Side-chain swaps in a minibinder against a DinB-like protein

This site posed the problem of covering a string of greasy side chains, spread over helix and loop, while accommodating the charged groups beside them. The target was a DinB-like domain-containing protein from Bacteroidota, and the binder was a helical miniprotein of 75 residues. All structures and effects on binding described here were computed, and none was measured at the bench.

Target sequence: MEDILIKDRIQQLKDVESTDMWIDENFQKKLSQVDGTTAFERPIAEMHSIAELASHLIEWRREVLSRLKGNPRGLEMSDAANWRTNDDLRQRGWENLLQDFHAIQQDIISFLEGKDDSFLHTVYPHADSSFPHDYNYLVTGLIHHDMYHLGQMGITIKFLKMQHLDI

Starting binder: SIEDVDLSGLDDPERRKELLKQIVARFKELIAENYRQGNMERVHAYLDLAEKVLDNRDKLSDEELKAIAEFLRSQ

The predicted pose of the binder on its target:
Amino acid sequence: MEDILIKDRIQQLKDVESTDMWIDENFQKKLSQVDGTTAFERPIAEMHSIAELASHLIEWRREVLSRLKGNPRGLEMSDAANWRTNDDLRQRGWENLLQDFHAIQQDIISFLEGKDDSFLHTVYPHADSSFPHDYNYLVTGLIHHDMYHLGQMGITIKFLKMQHLDI
Amino acid sequence: SIEDVDLSGLDDPERRKELLKQIVARFKELIAENYRQGNMERVHAYLDLAEKVLDNRDKLSDEELKAIAEFLRSQ
């Protein structure tokens, strides 16, 4: 009965990945616009590449799933895994990064599909004591994080297309 | 550079092509500059305008290309 909130969160996680949202964007659309060469290019030194953005999202998705399972916080903003280098990411390769990106989202969705709204209201026991929060805060934060970086990907892709235009 | 390119004689395909190259280069400079400054509203505006110019590059009249070049010189 009390599963309205969890169903909404699951649908939003599905939507940002591959559904036609009202904003007319999703990760499937953006990630399909780069390939094994352009995914690792920064349009300028100050902008992350699509591969760097995808890896950043993968790592935080994995971290949040671990937290949703009740584990202590592992990933910090100062960790190398927060922003892996293009050199490391090229070694893994774009096709493998794409598989990783979609696999972790499916793992999160699958984990949540067994839950109800009471799970979302459960306090995360390892939150910083200065900022206690529940699992709804973590899932909602993932959705916000996805949307933020989806926008960055759009900018990066447009810039890359300008640089690669054959005139 | 957009400042140096000759805006006359655009009936010549090579002059038209060179003007388009300078237009793209100037958009790239403006976008990068505004990104570094955190002026994201301008980043979006220039990206949108560049996309429109480039998507329609074969349909733009010589007068329209001149106007775009003059706009970019003013930026």

Each step applied one or more swaps to the template, meaning the best binder up to that point.

Step 1. The A69V variant of the binder roughly kept its predicted affinity. Neither alanine nor valine at this helix 3 position made lasting contact with the target, and the swap was not retained.

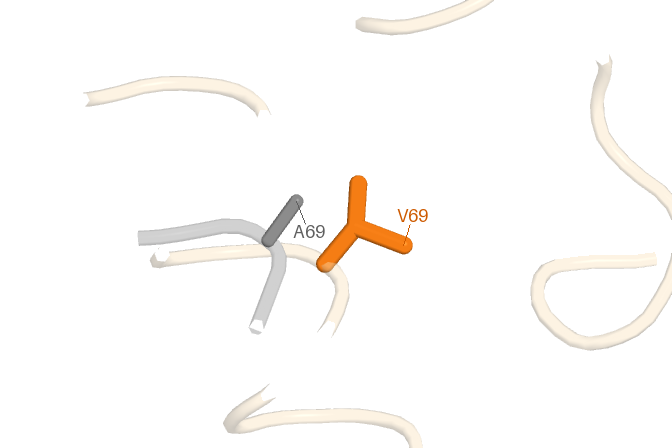
A69V, with no target residue near enough to draw; close-ups show old side chains in gray, new ones in orange and target residues in blue. These views use one predicted model apiece and draw its polar contacts as dashes; the description keeps to bonds found in a majority of the models.

Step 2. When A32Q+Y35I+R73K went into the binder, predicted affinity fell sharply. In helix 1 of the template, Ala32 lay against target Ile44 and Tyr35 covered target Ile44, Glu46 and Met47, while binder Arg73 in helix 3 had no stable contact. The variant could not be placed reliably. Losing the broad ring or crowding position 32 may have been responsible.

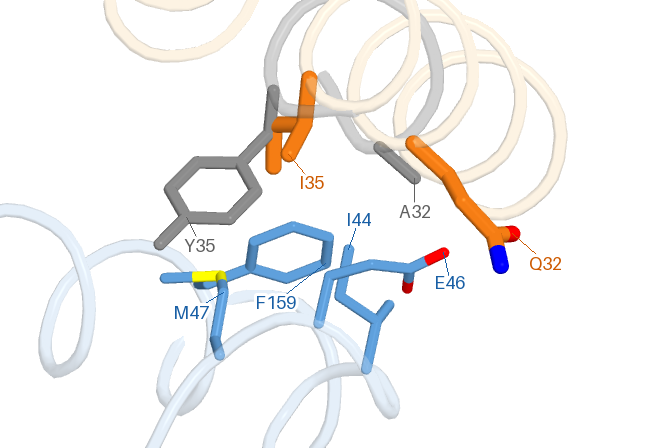
Y35I and A32Q with target Ile44, Glu46, Met47 and Phe159.

Step 3. E70N made little difference to modelled binding. It removed a negative charge from helix 3, where neither side chain engaged the target, and the template stayed as it was.

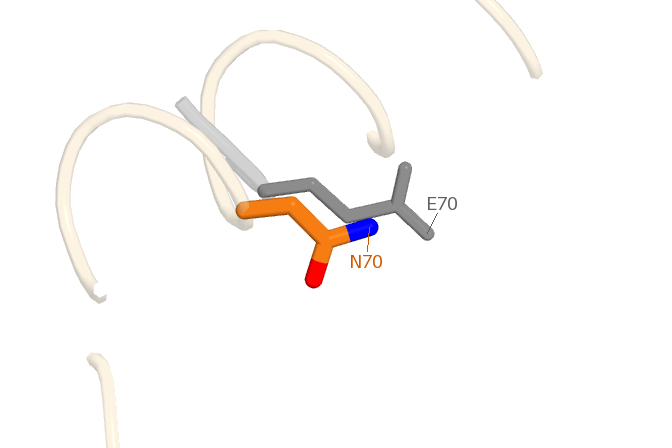
E70N, with no target residue close enough to show.

Step 4. Built from the template, E3D+K28M+Y35A was predicted to be much the weaker binder. Its loop position 3 stayed off the interface. In helix 1, Met28 kept the lysine's contacts with target Phe159 and Gln163 and added Met162, but binder Ala35 only grazed target Ile44, Met47 and Phe159. Binder Leu47 also left target Ile155. A methyl group probably could not replace the tyrosine ring, though that swap was not tested alone.

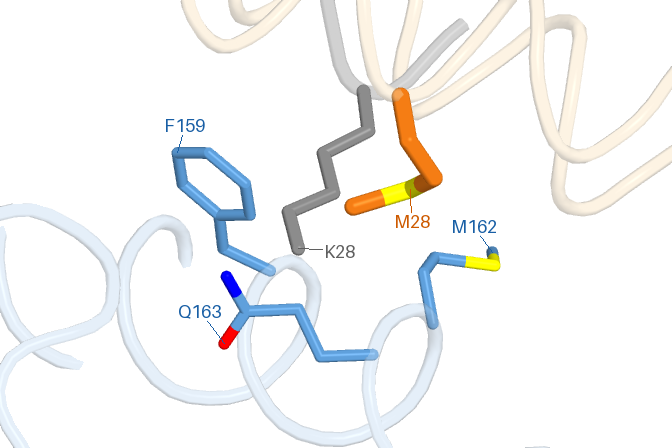
K28M with target Phe159, Met162 and Gln163.

Step 5. For K21R+I31V+V53T, the computed call was better. In helix 1, Arg21 still lay against target Ile167 and added a hydrogen bond to its backbone, a role that suits the donor-rich guanidinium group. Binder Val31 kept target Phe159 but gave up Met162, which binder Lys28 now reached. Position 53 in helix 2 remained out of contact. The hydrogen bond may have helped, but no swap was isolated. All three entered the template.

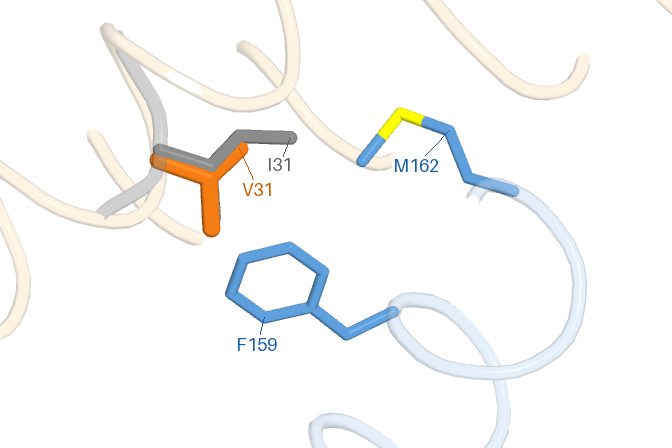
I31V with target Phe159 and Met162.

Step 6. As far as predicted binding went, V31Y+L47Y+A50V was highly detrimental. Binder Val31 had touched target Phe159, and in helix 2, Leu47 had met target Ile155 and Lys158 while Ala50 met target Met162. No dependable complex emerged. Enlarging all three side chains may have overfilled the space against the target helix.

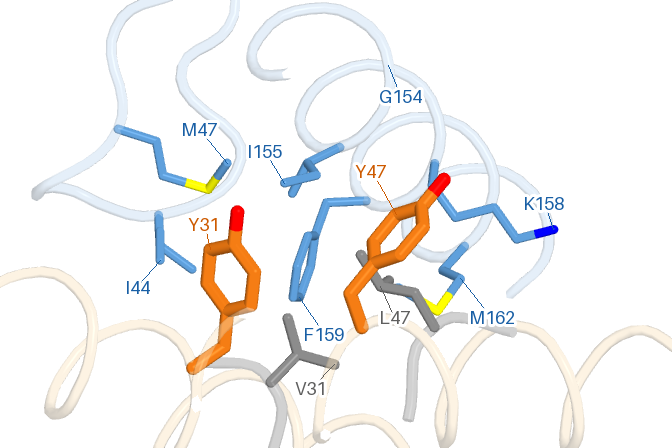
L47Y and V31Y with target residues including Ile155, Lys158, Phe159 and Met162.

Step 7. The K17Q+Y35F+A50R variant lost much of its predicted affinity. It shortened the helix 1 lysine lying on target Ile167, removed the hydroxyl from binder Tyr35, and put a long cation where alanine had faced target Met162. That last change looked chemically awkward, but the binding geometry was uncertain and the swaps could not be separated.

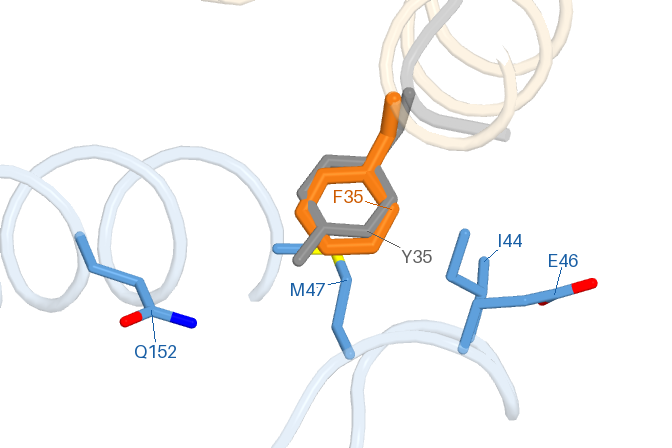
Y35F with target Ile44, Glu46, Met47 and Gln152.

Step 8. With K28M+A32Q+Y35I in the binder, expected affinity dropped steeply. Binder Lys28 had touched target Phe159, Met162 and Gln163, while Ala32 and Tyr35 had covered the target loop around Ile44. As in step 2, which shared A32Q and Y35I, no trustworthy arrangement was found, casting suspicion on that pair without singling out either.

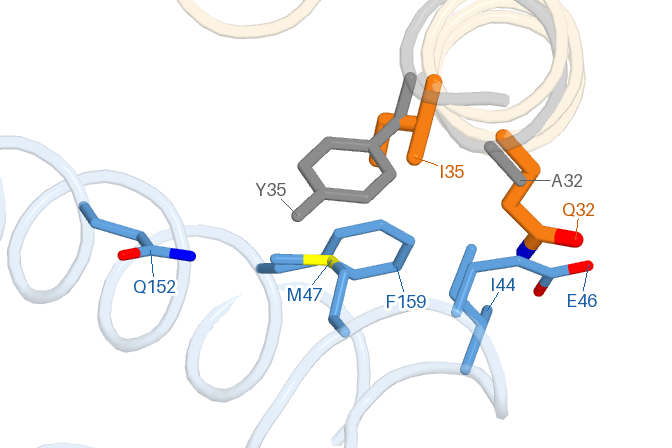
Y35I and A32Q with target Ile44, Glu46, Met47, Gln152 and Phe159.

Step 9. A32E made modelled binding far weaker. The glutamate still touched target Ile44, but binder Lys28 lost its contact with target Phe159. A larger, charged group was probably a poor neighbour for isoleucine, since a carboxylate is costly to strip of water.

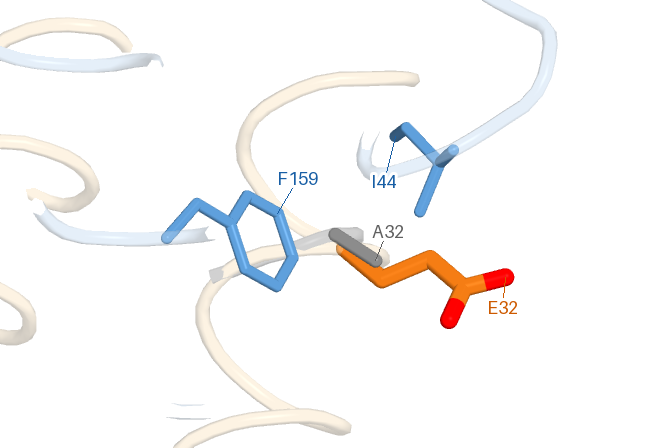
A32E with target Ile44 and Phe159.

Step 10. Against the template, K17W was the weaker binder in the prediction. The tryptophan kept target Ile167 and added Asp166. Binder Val24 gained target Ile167 as binder Leu20 lost it, and binder Val31 reached target Met162. These contacts did not explain the decline.

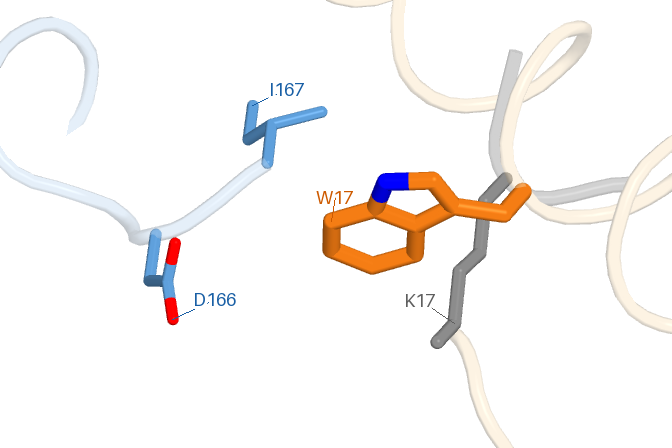
K17W with target Asp166 and Ile167.

Step 11. The computed call on V31L+Y35A+A50V was far worse. Binder Leu31 and Val50 kept target Phe159 and Met162, respectively, but Ala35 touched only target Phe159, abandoning Ile44, Glu46 and Met47. Binder Leu20, Lys28 and Ala32 also lost target Ile167, Phe159 and Ile44, in that order. This again suggested that the tyrosine helped seat helix 1.

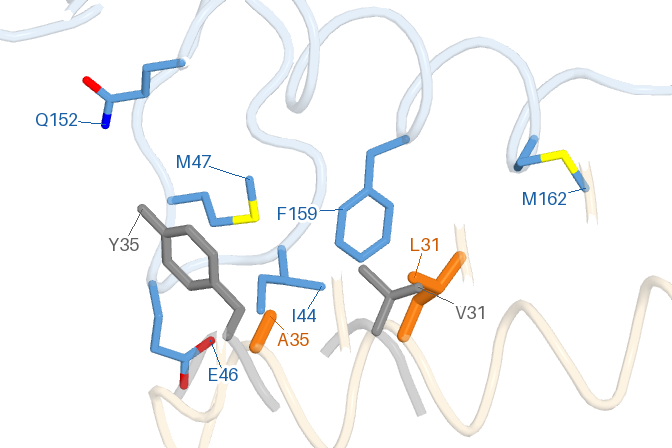
Y35A and V31L with target residues including Ile44, Glu46, Met47 and Phe159.

Step 12. For modelled binding, K28F+L47M+L60Y was detrimental. Binder Phe28 kept the lysine's partners, and binder Met47 added target Phe159 and Met162 to those of the leucine. Tyr60, in a binder loop, made no lasting contact. Packing grew elsewhere too, yet binder Arg21 lost its hydrogen bond to target Ile167. The added bulk may have shifted the fit at the expense of that bond.

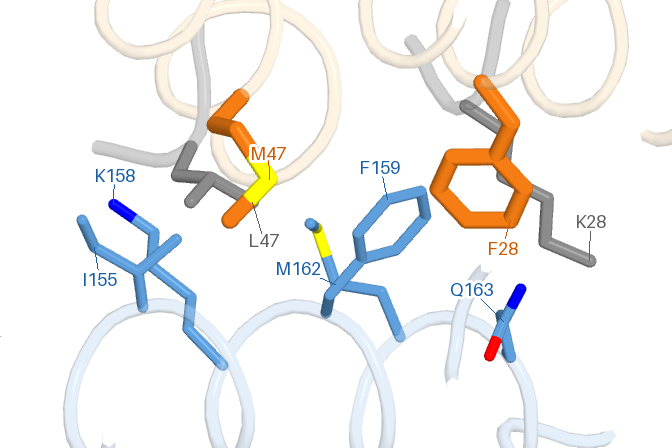
L47M and K28F with target Ile155, Lys158, Phe159, Met162 and Gln163.

Step 13. The R36F variant lost a great deal of predicted affinity. Arg36 in helix 1 had rested against target Glu46 and formed a salt bridge with it. Phenylalanine offered no charge to pair with the carboxylate, which may be why the variant had no well-defined position on the target.

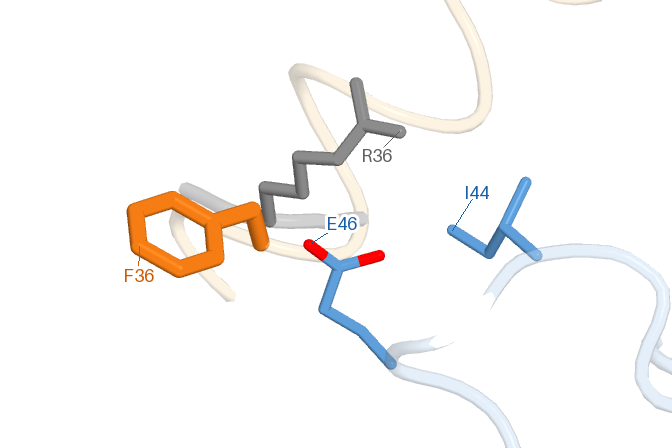
R36F with target Ile44 and Glu46.

Step 14. When R36W went into the binder, computed affinity fell sharply, and the placement was again unreliable. Tryptophan can donate a hydrogen bond but is neutral, so both aromatic swaps pointed to a preference for positive charge opposite target Glu46.

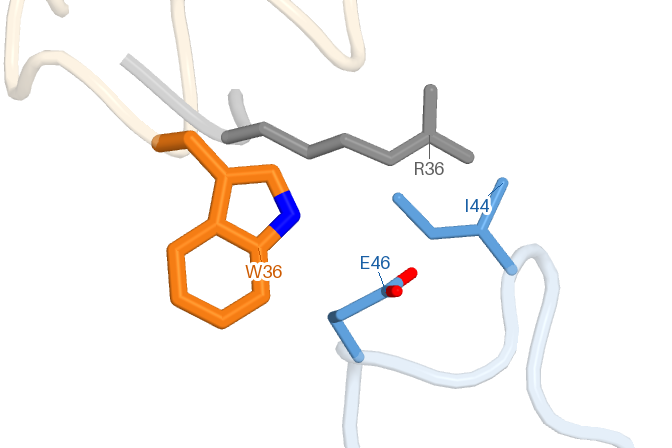
R36W with target Ile44 and Glu46.

Step 15. K28S made predicted binding stronger. The serine only brushed target Phe159, Met162 and Gln163, where the lysine had lain, while binder Leu47 gained contact with target Phe159. Removing a long, charged side chain may have let the hydrophobic faces settle together. That reading fitted the poorer variants with bulky methionine or phenylalanine here, although those carried other swaps. K28S entered the template.

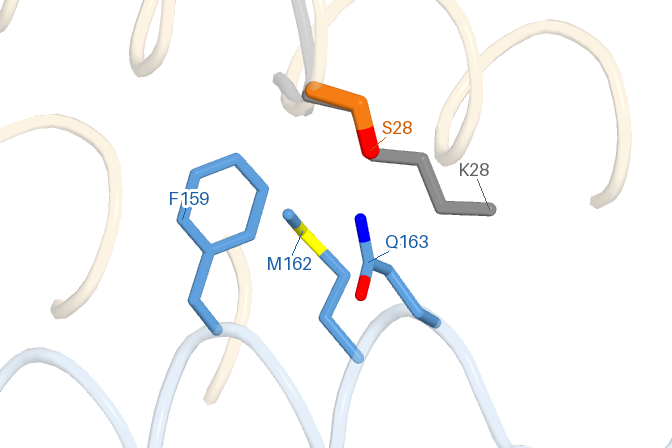
K28S with target Phe159, Met162 and Gln163.

Step 16. Built on the new template, E70N was predicted to be neither clearly stronger nor weaker. This helix 3 position again lacked a stable target contact before and after, and the swap was left out.

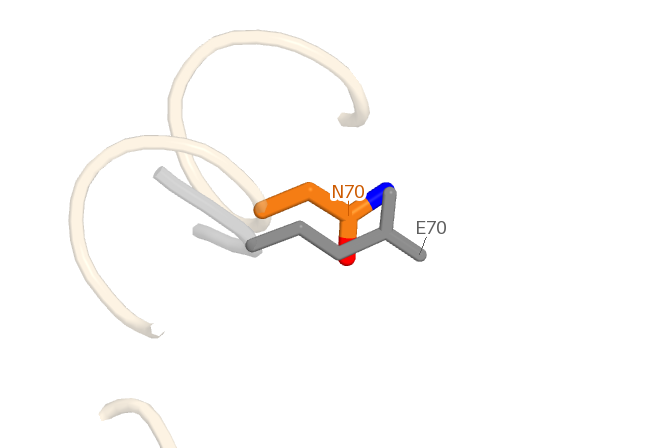
E70N, with no target residue within drawing range.

The best design came from step 15 and carried K21R+K28S+I31V+V53T. It was predicted to bind far better than the starting binder, and its interface was modelled with confidence.

Final binder: SIEDVDLSGLDDPERRKELLRQIVARFSELVAENYRQGNMERVHAYLDLAEKTLDNRDKLSDEELKAIAEFLRSQ

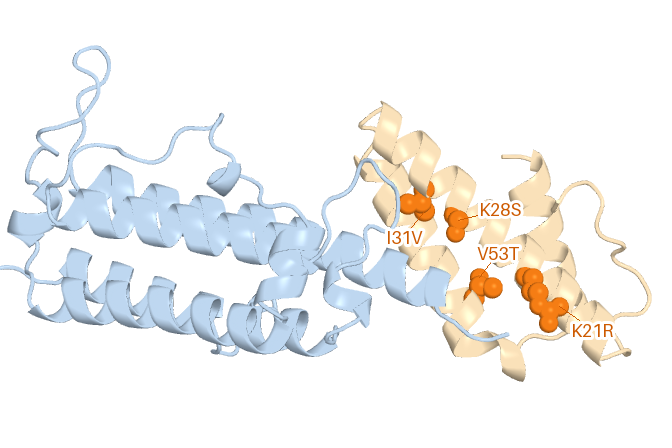
The final complex, with the target in pale blue, the binder in pale orange and side chains changed from the start as orange spheres.

At the target loop bearing Ile44, Glu46 and Met47, the predictions favored a binder with a small Ala32, a broad Tyr35 and a positive Arg36. Glutamate at 32 and aromatics at 36 were each very costly alone. Every variant lacking Tyr35 also fared far worse, though always alongside other swaps.

Against the target helix, they favored a small Ser28 and moderate hydrophobes, with binder Val31 and Leu47 on target Phe159. Binder Val24, Phe27 and Leu54 covered target Met162, and binder Asp48 and Glu51 formed salt bridges with target Lys158, although these binder positions were never varied. Target Ile167 was held by binder Lys17, Leu20 and the hydrogen-bonding Arg21.

The predictions argued against tryptophan at binder position 17 and, less directly, against added bulk at 28, 31, 47 and 50. Overall they favored a close hydrophobic fit flanked by paired charges over larger side chains that merely touched more of the target.